Editing a minibinder against a bHLH domain

The target was a BHLH domain-containing protein from Bilateria, possibly a single domain of it.

Target sequence: MHDLNEALDDLRQAIPYAHGTSVRKLSKIATLLLARNHIVMQANAIEELRQTVKELQSKVEKLEKDDQHTLPC

Starting minibinder: DLEATRIGYGLARAIDIIIAALEEPDSDRQRRNLAFIDRRLQDLLRRAEARAEEPVYRHAARIARILLRIVRAVMRSMQ

Every structure and binding outcome here was computed, not measured.

1. The first variant changed A to S at position 4 and I to T at position 19, in the binder's helix 1. A4 had no steady partner, while I19 rested on target L32 and L33. Together, the edits shifted predicted binding favorably, and this became the parent sequence. S4 grazed target I46, T19 met target I29, and binder T5 reached target A43. Either edit may have improved the helix's seating.

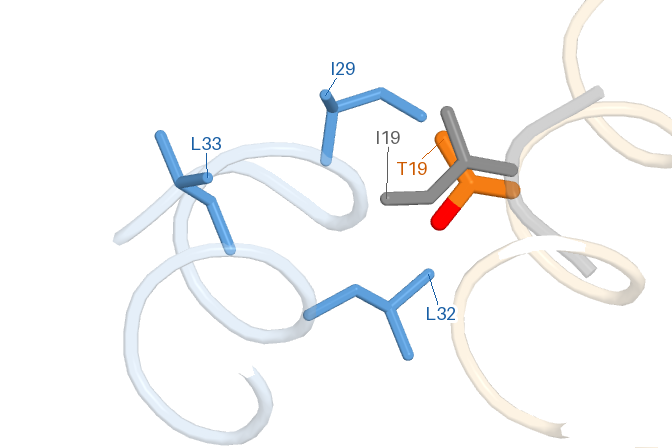
I to T at position 19 beside target I29, L32 and L33, with the old side chain gray, the new orange and the target blue. Dashes in these pictures mark polar contacts in a single prediction; some don't hold up in repeat predictions, and the text doesn't count them.

2. Next came I to S at position 18 and R to Y at position 69. I18 lay against target L32; R69, in helix 3, touched target A7 and formed a salt bridge with D10. The binding outlook was likely very negative. No reliable complex emerged, so contacts could not explain why.

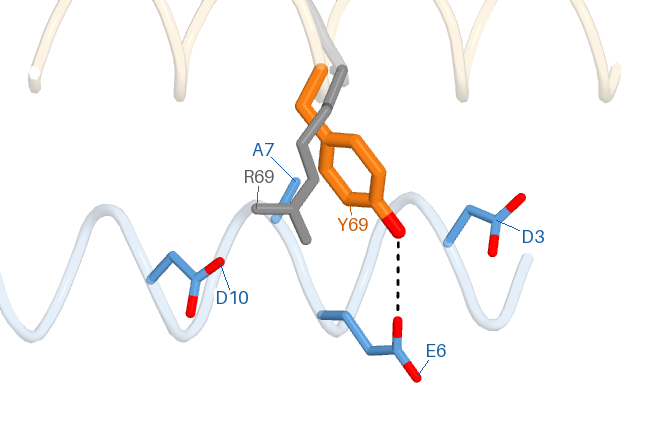
R to Y at position 69, near target D3, E6, A7 and D10.

3. L to M at position 22 and R to W at position 62 replaced residues touching target I29 and A14, respectively. This variant was predicted to bind more weakly than the parent sequence. M22 moved to target K28 and L32, W62 stayed on A14, and binder H59 lost its hydrogen bond to target H38, perhaps displaced by the bulky tryptophan.

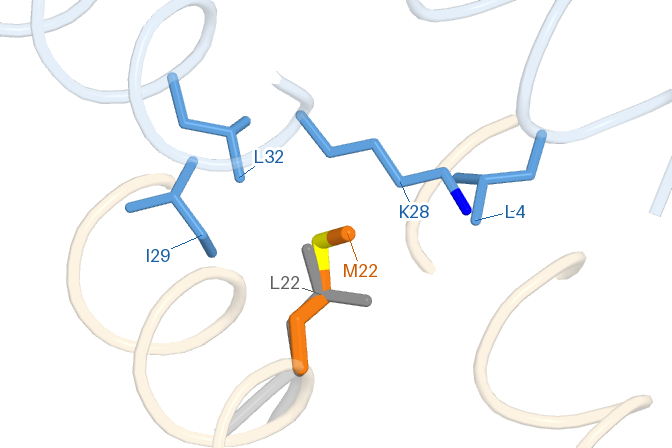
L to M at position 22, near target L4, K28, I29 and L32.

4. I to L at position 66 accompanied R to Y at position 69. Both old residues contacted target A7 and D10, and I66 also reached L11. Placed in the parent sequence, the edits shifted predicted binding very unfavorably. Again the binder could not be reliably positioned, casting suspicion on the shared tyrosine.

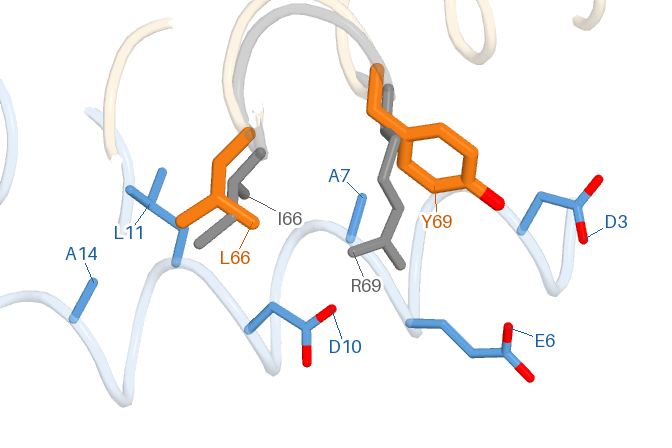
I to L at position 66 and R to Y at position 69, near target A7, D10 and L11.

5. This variant combined E to A at position 23, I to V at position 66 and R to L at position 69. E23 had brushed target I29; the others covered target A7, D10 and L11. The binding outlook was likely strongly negative. The salt bridge disappeared, V66 lost target A7, and binder I70 slid from target L4 to L11, suggesting a poorer fit for helix 3.

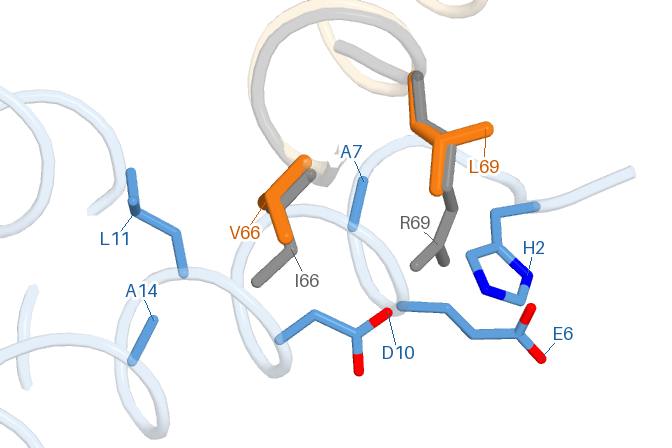
I to V at position 66 and R to L at position 69, near target A7, D10 and L11.

6. S to M at position 4, I to W at position 18 and R to Y at position 69 altered residues facing target I46, L32 and the A7–D10 patch, respectively. The variant was a far weaker predicted binder. Like the other Y69 variants, it gave no dependable structure, although tyrosine was never tested alone.

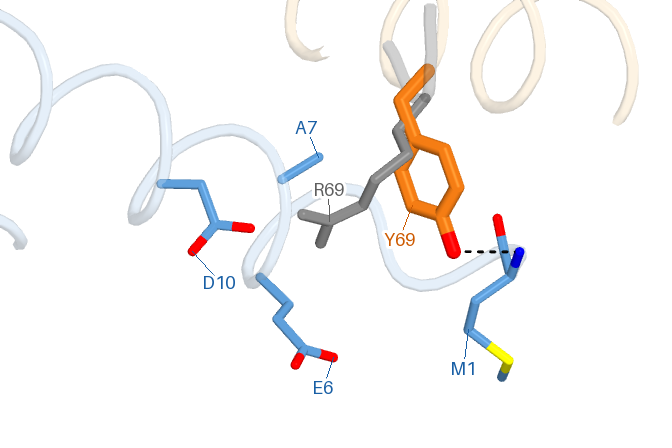
R to Y at position 69, near target M1, E6, A7 and D10.

7. R to M at position 69 replaced the partner of target A7 and D10, and A to L at position 73 enlarged a residue on target D3 and L4. These edits left predicted binding about where it was, and were not kept. M69 retained target A7, while L73 met target H2 and D3. The salt bridge thus seemed replaceable, perhaps through compensating nonpolar contact.

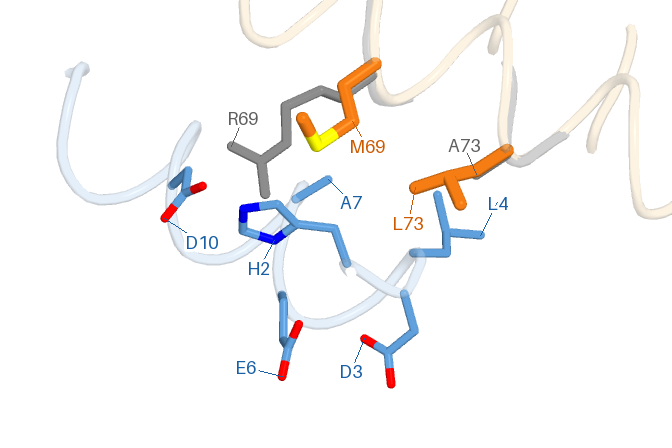
R to M at position 69 and A to L at position 73, near target H2, D3, A7 and D10.

8. I to M at position 63 came with R to N at position 76. I63 sat on target I39, and R76 skimmed target D3. The binding outlook was likely negative. M63 added target L11, but N76 made no steady contact and binder T5 left target A43. Losing isoleucine's rigid shape or arginine's charge may have mattered.

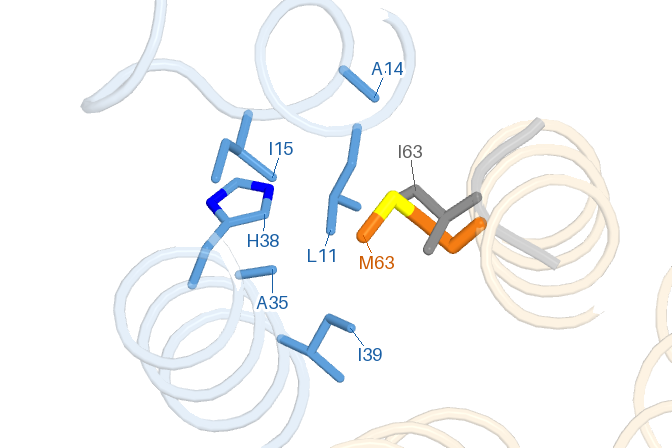
I to M at position 63, near target L11, H38 and I39.

9. In helix 1, T to V at position 5 joined A to G at position 21. T5 touched target A43; A21 had no steady partner. This variant was the weaker predicted binder. V5 moved onto target I46 and E47, while G21 stayed off the interface, where glycine's flexibility may have destabilized the helix.

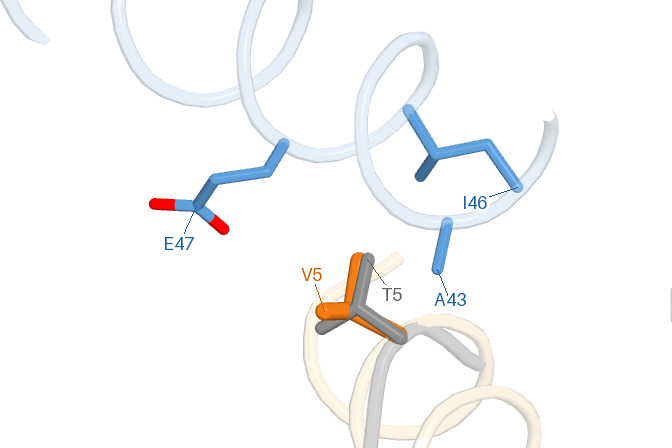
T to V at position 5, near target A43, I46 and E47.

10. In helix 3, V to A at position 56 joined A to M at position 60. V56 grazed target I46; A60 had no lasting contact. The pair shifted predicted binding favorably and entered the parent sequence. Neither new residue steadily touched the target, but binder I70 gained target L8, while binder T5 and T19 loosened their contacts. Repacking within the binder was one possible cause.

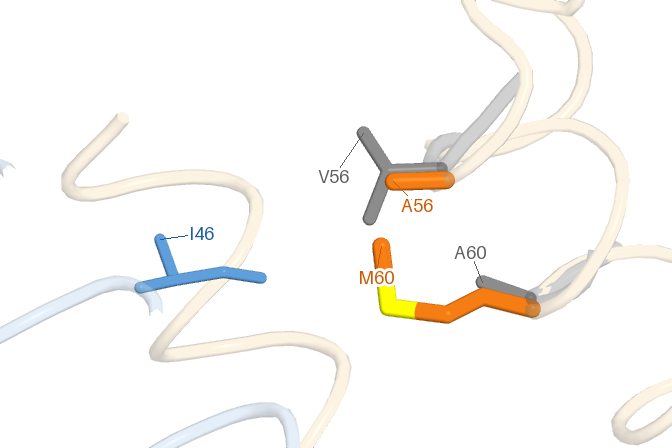
V to A at position 56 and A to M at position 60, with target I46.

11. T to V at position 19 was paired with I to V at position 63. T19 lightly touched target I29 and L32, and I63 rested on target I39. The binding outlook was likely very negative. V19 settled more closely on its partners, but V63 only brushed target L11 and I39, so the shorter side chain may have left a hydrophobic gap.

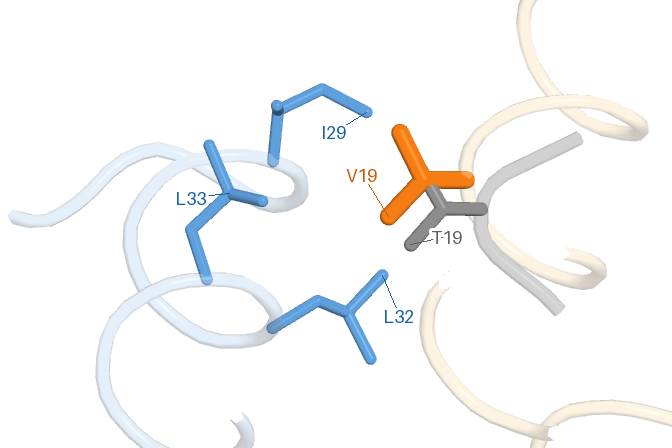
T to V at position 19, near target I29, L32 and L33.

12. G to K at position 8 and V to Y at position 74 enlarged residues that just reached target I39 and L4, respectively. The variant was predicted to be much the weaker binder. K8 spread across target I39, Q42, A43 and I46, while Y74 lost contact. Lysine may have forced bulk and charge into a tight, largely nonpolar space.

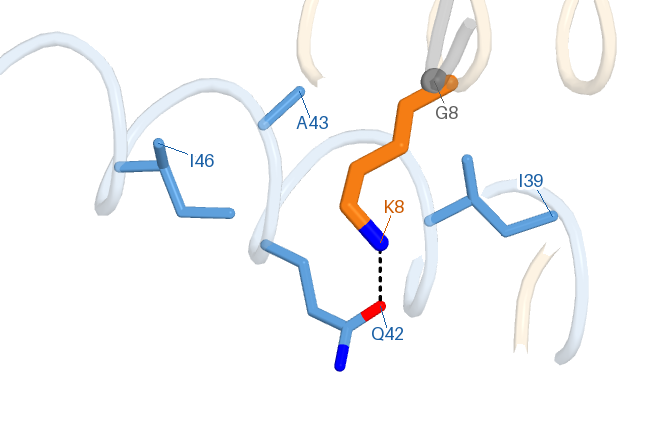
G to K at position 8, near target I39, Q42, A43 and I46.

13. I to T at position 66 came with R to K at position 76. I66 lay on target D10 and L11, and R76 paired with the charge of target D3. The edits shifted predicted binding very unfavorably. Both positions kept those contacts, leaving the drop unexplained, though polar threonine plausibly suited target L11 poorly.

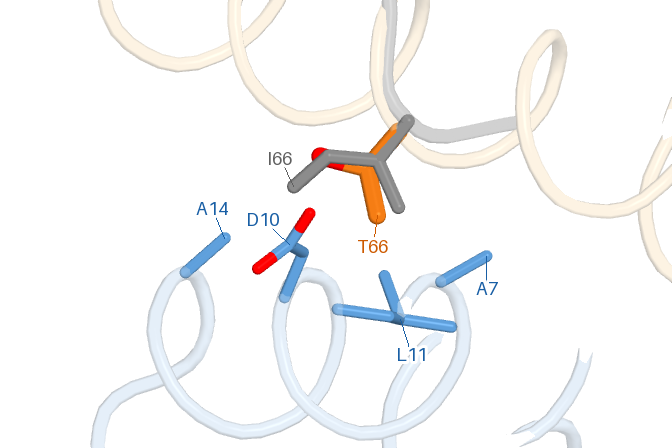
I to T at position 66, near target A7, D10, L11 and A14.

14. Helix 3 received H to Q at position 59, R to E at position 62 and V to I at position 74. H59 hydrogen-bonded to target H38, R62 leaned on target A14, and V74 grazed target L4. The binding outlook was likely strongly negative. Q59 bonded to target Q42 instead, and E62 and I74 made only glancing contact. The redirected bond, or glutamate's charge near target D10, could have been responsible.

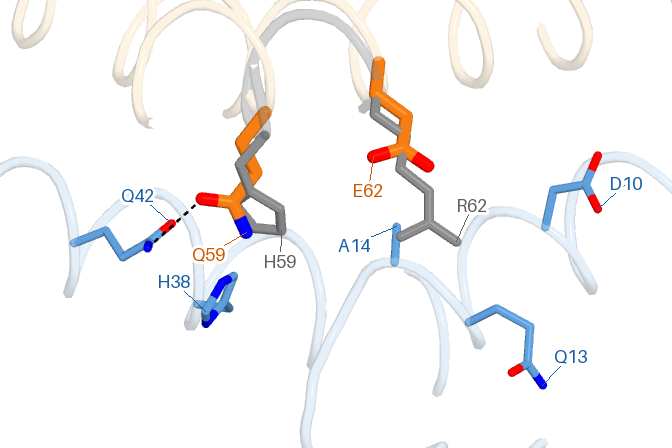
H to Q at position 59 and R to E at position 62, near target D10, A14, H38 and Q42.

15. The binder's N-terminal end received L to R at position 2, T to I at position 5 and R to I at position 6. L2 skimmed target R50, T5 skimmed target A43, I46 and E47, and R6 had no steady partner. This variant was the stronger predicted binder and became the parent sequence. I5 nestled against target A43 and E47, binder S4 hydrogen-bonded to the A43 backbone, and binder Y9 pressed against target N44. R2 touched only lightly and I6 stayed clear, so closer packing around position 5 seemed a plausible reason, though no edit was isolated.

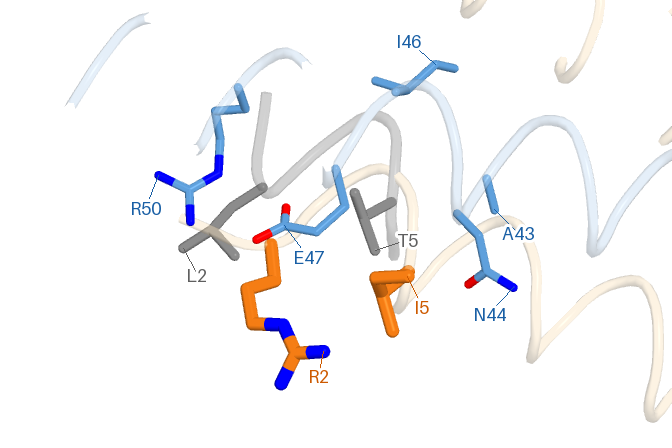
L to R at position 2 and T to I at position 5, near target A43, E47 and R50.

16. D to E at position 1 and S to R at position 77 altered opposite ends of the binder. D1 made a backbone hydrogen bond to target R50, and S77 brushed target M1. Predicted binding stayed about where it was, and the parent sequence stood. E1 only grazed target E47 and R50, while R77 reached target L4, possibly an even trade.

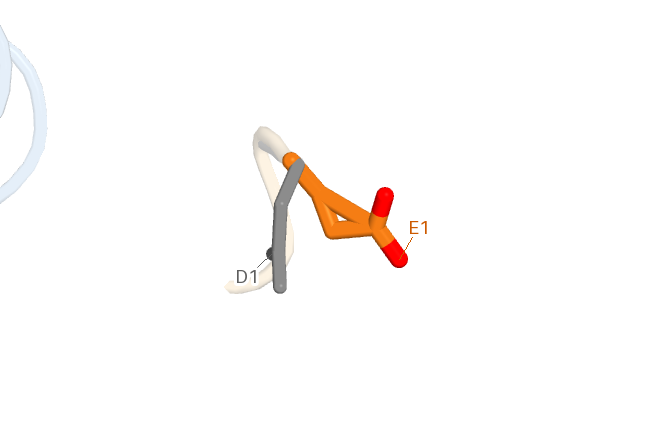
D to E at position 1, with no target residue near enough to draw.

17. G to K at position 8 accompanied Y to V at position 9. G8 just reached target I39 and A43; Y9 covered target V40 and N44, hydrogen-bonding to the latter. The binding outlook was likely very negative. K8 bonded to target Q42, but V9 lost contact, and binder D1 and S4 lost their hydrogen bonds. Lysine may have wedged the helices apart where valine was too short to reach across.

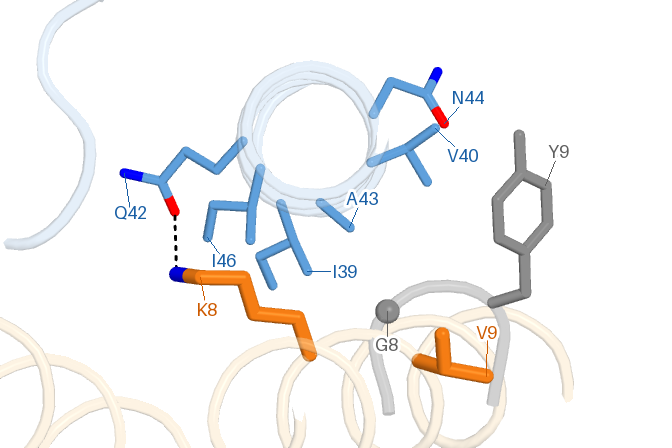
G to K at position 8 and Y to V at position 9, near target I39, V40, Q42 and N44.

18. This variant combined Y to L at position 9, I to V at position 66 and R to D at position 69. Y9 had engaged target V40 and N44, I66 target D10 and L11, and R69 target A7 and D10. It was a far weaker predicted binder. V66 kept its partners, but L9 lost contact, and D69 put a negative charge beside target D10, probably turning attraction into repulsion.

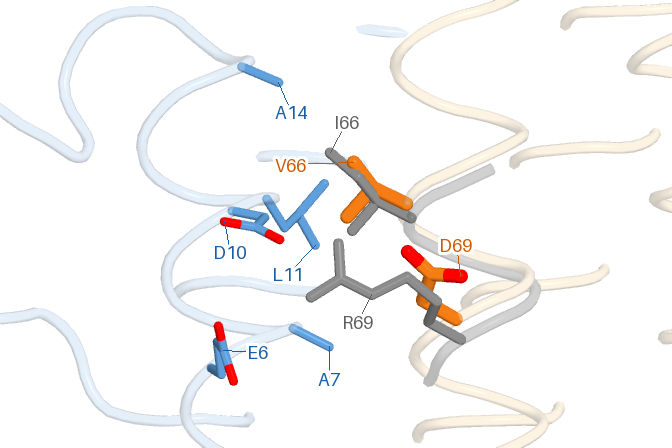
I to V at position 66 and R to D at position 69, near target A7, D10 and L11.

The best design was variant 15, which also carried the edits of variants 1 and 10 and was predicted to bind far better than the start.

Final sequence: DRESIIIGYGLARAIDIITAALEEPDSDRQRRNLAFIDRRLQDLLRRAEARAEEPAYRHMARIARILLRIVRAVMRSMQ

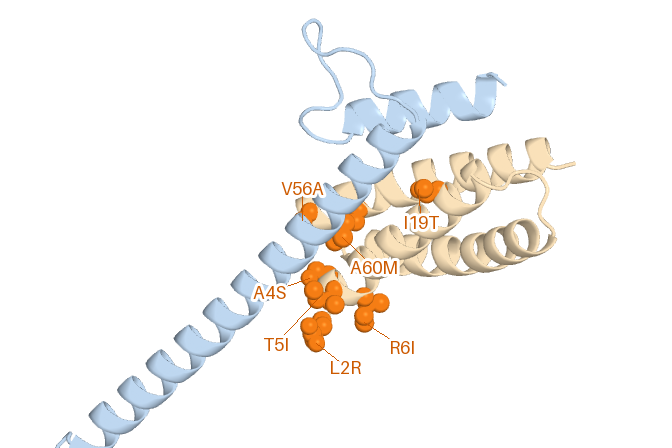
The final complex, with the target pale blue, the binder pale orange and side chains that differ from the start as orange spheres.

The predictions favored two binder helices with nonpolar faces and polar anchors. In helix 1, hydrophobic I5, L11, I15, I18 and L22 followed the target from A43 back to I29. Binder S4 and Y9 offered hydrogen bonds to target A43 and N44, and acidic D16 paired with target R36. In helix 3, isoleucines at 63, 66 and 70 covered target I39, L11, L8 and L4. Binder H59 bonded to target H38, R62 rested on target A14, and R69 and R76 met acidic target D10 and D3, although M69 was tolerated alongside L73.

Because edits always came in groups, the things to avoid remained inferences. The predictions disfavored variants with lysine replacing binder G8, aliphatic replacements for Y9, glycine at 21, substitutes for I63 or I66, or tyrosine, leucine or aspartate at 69.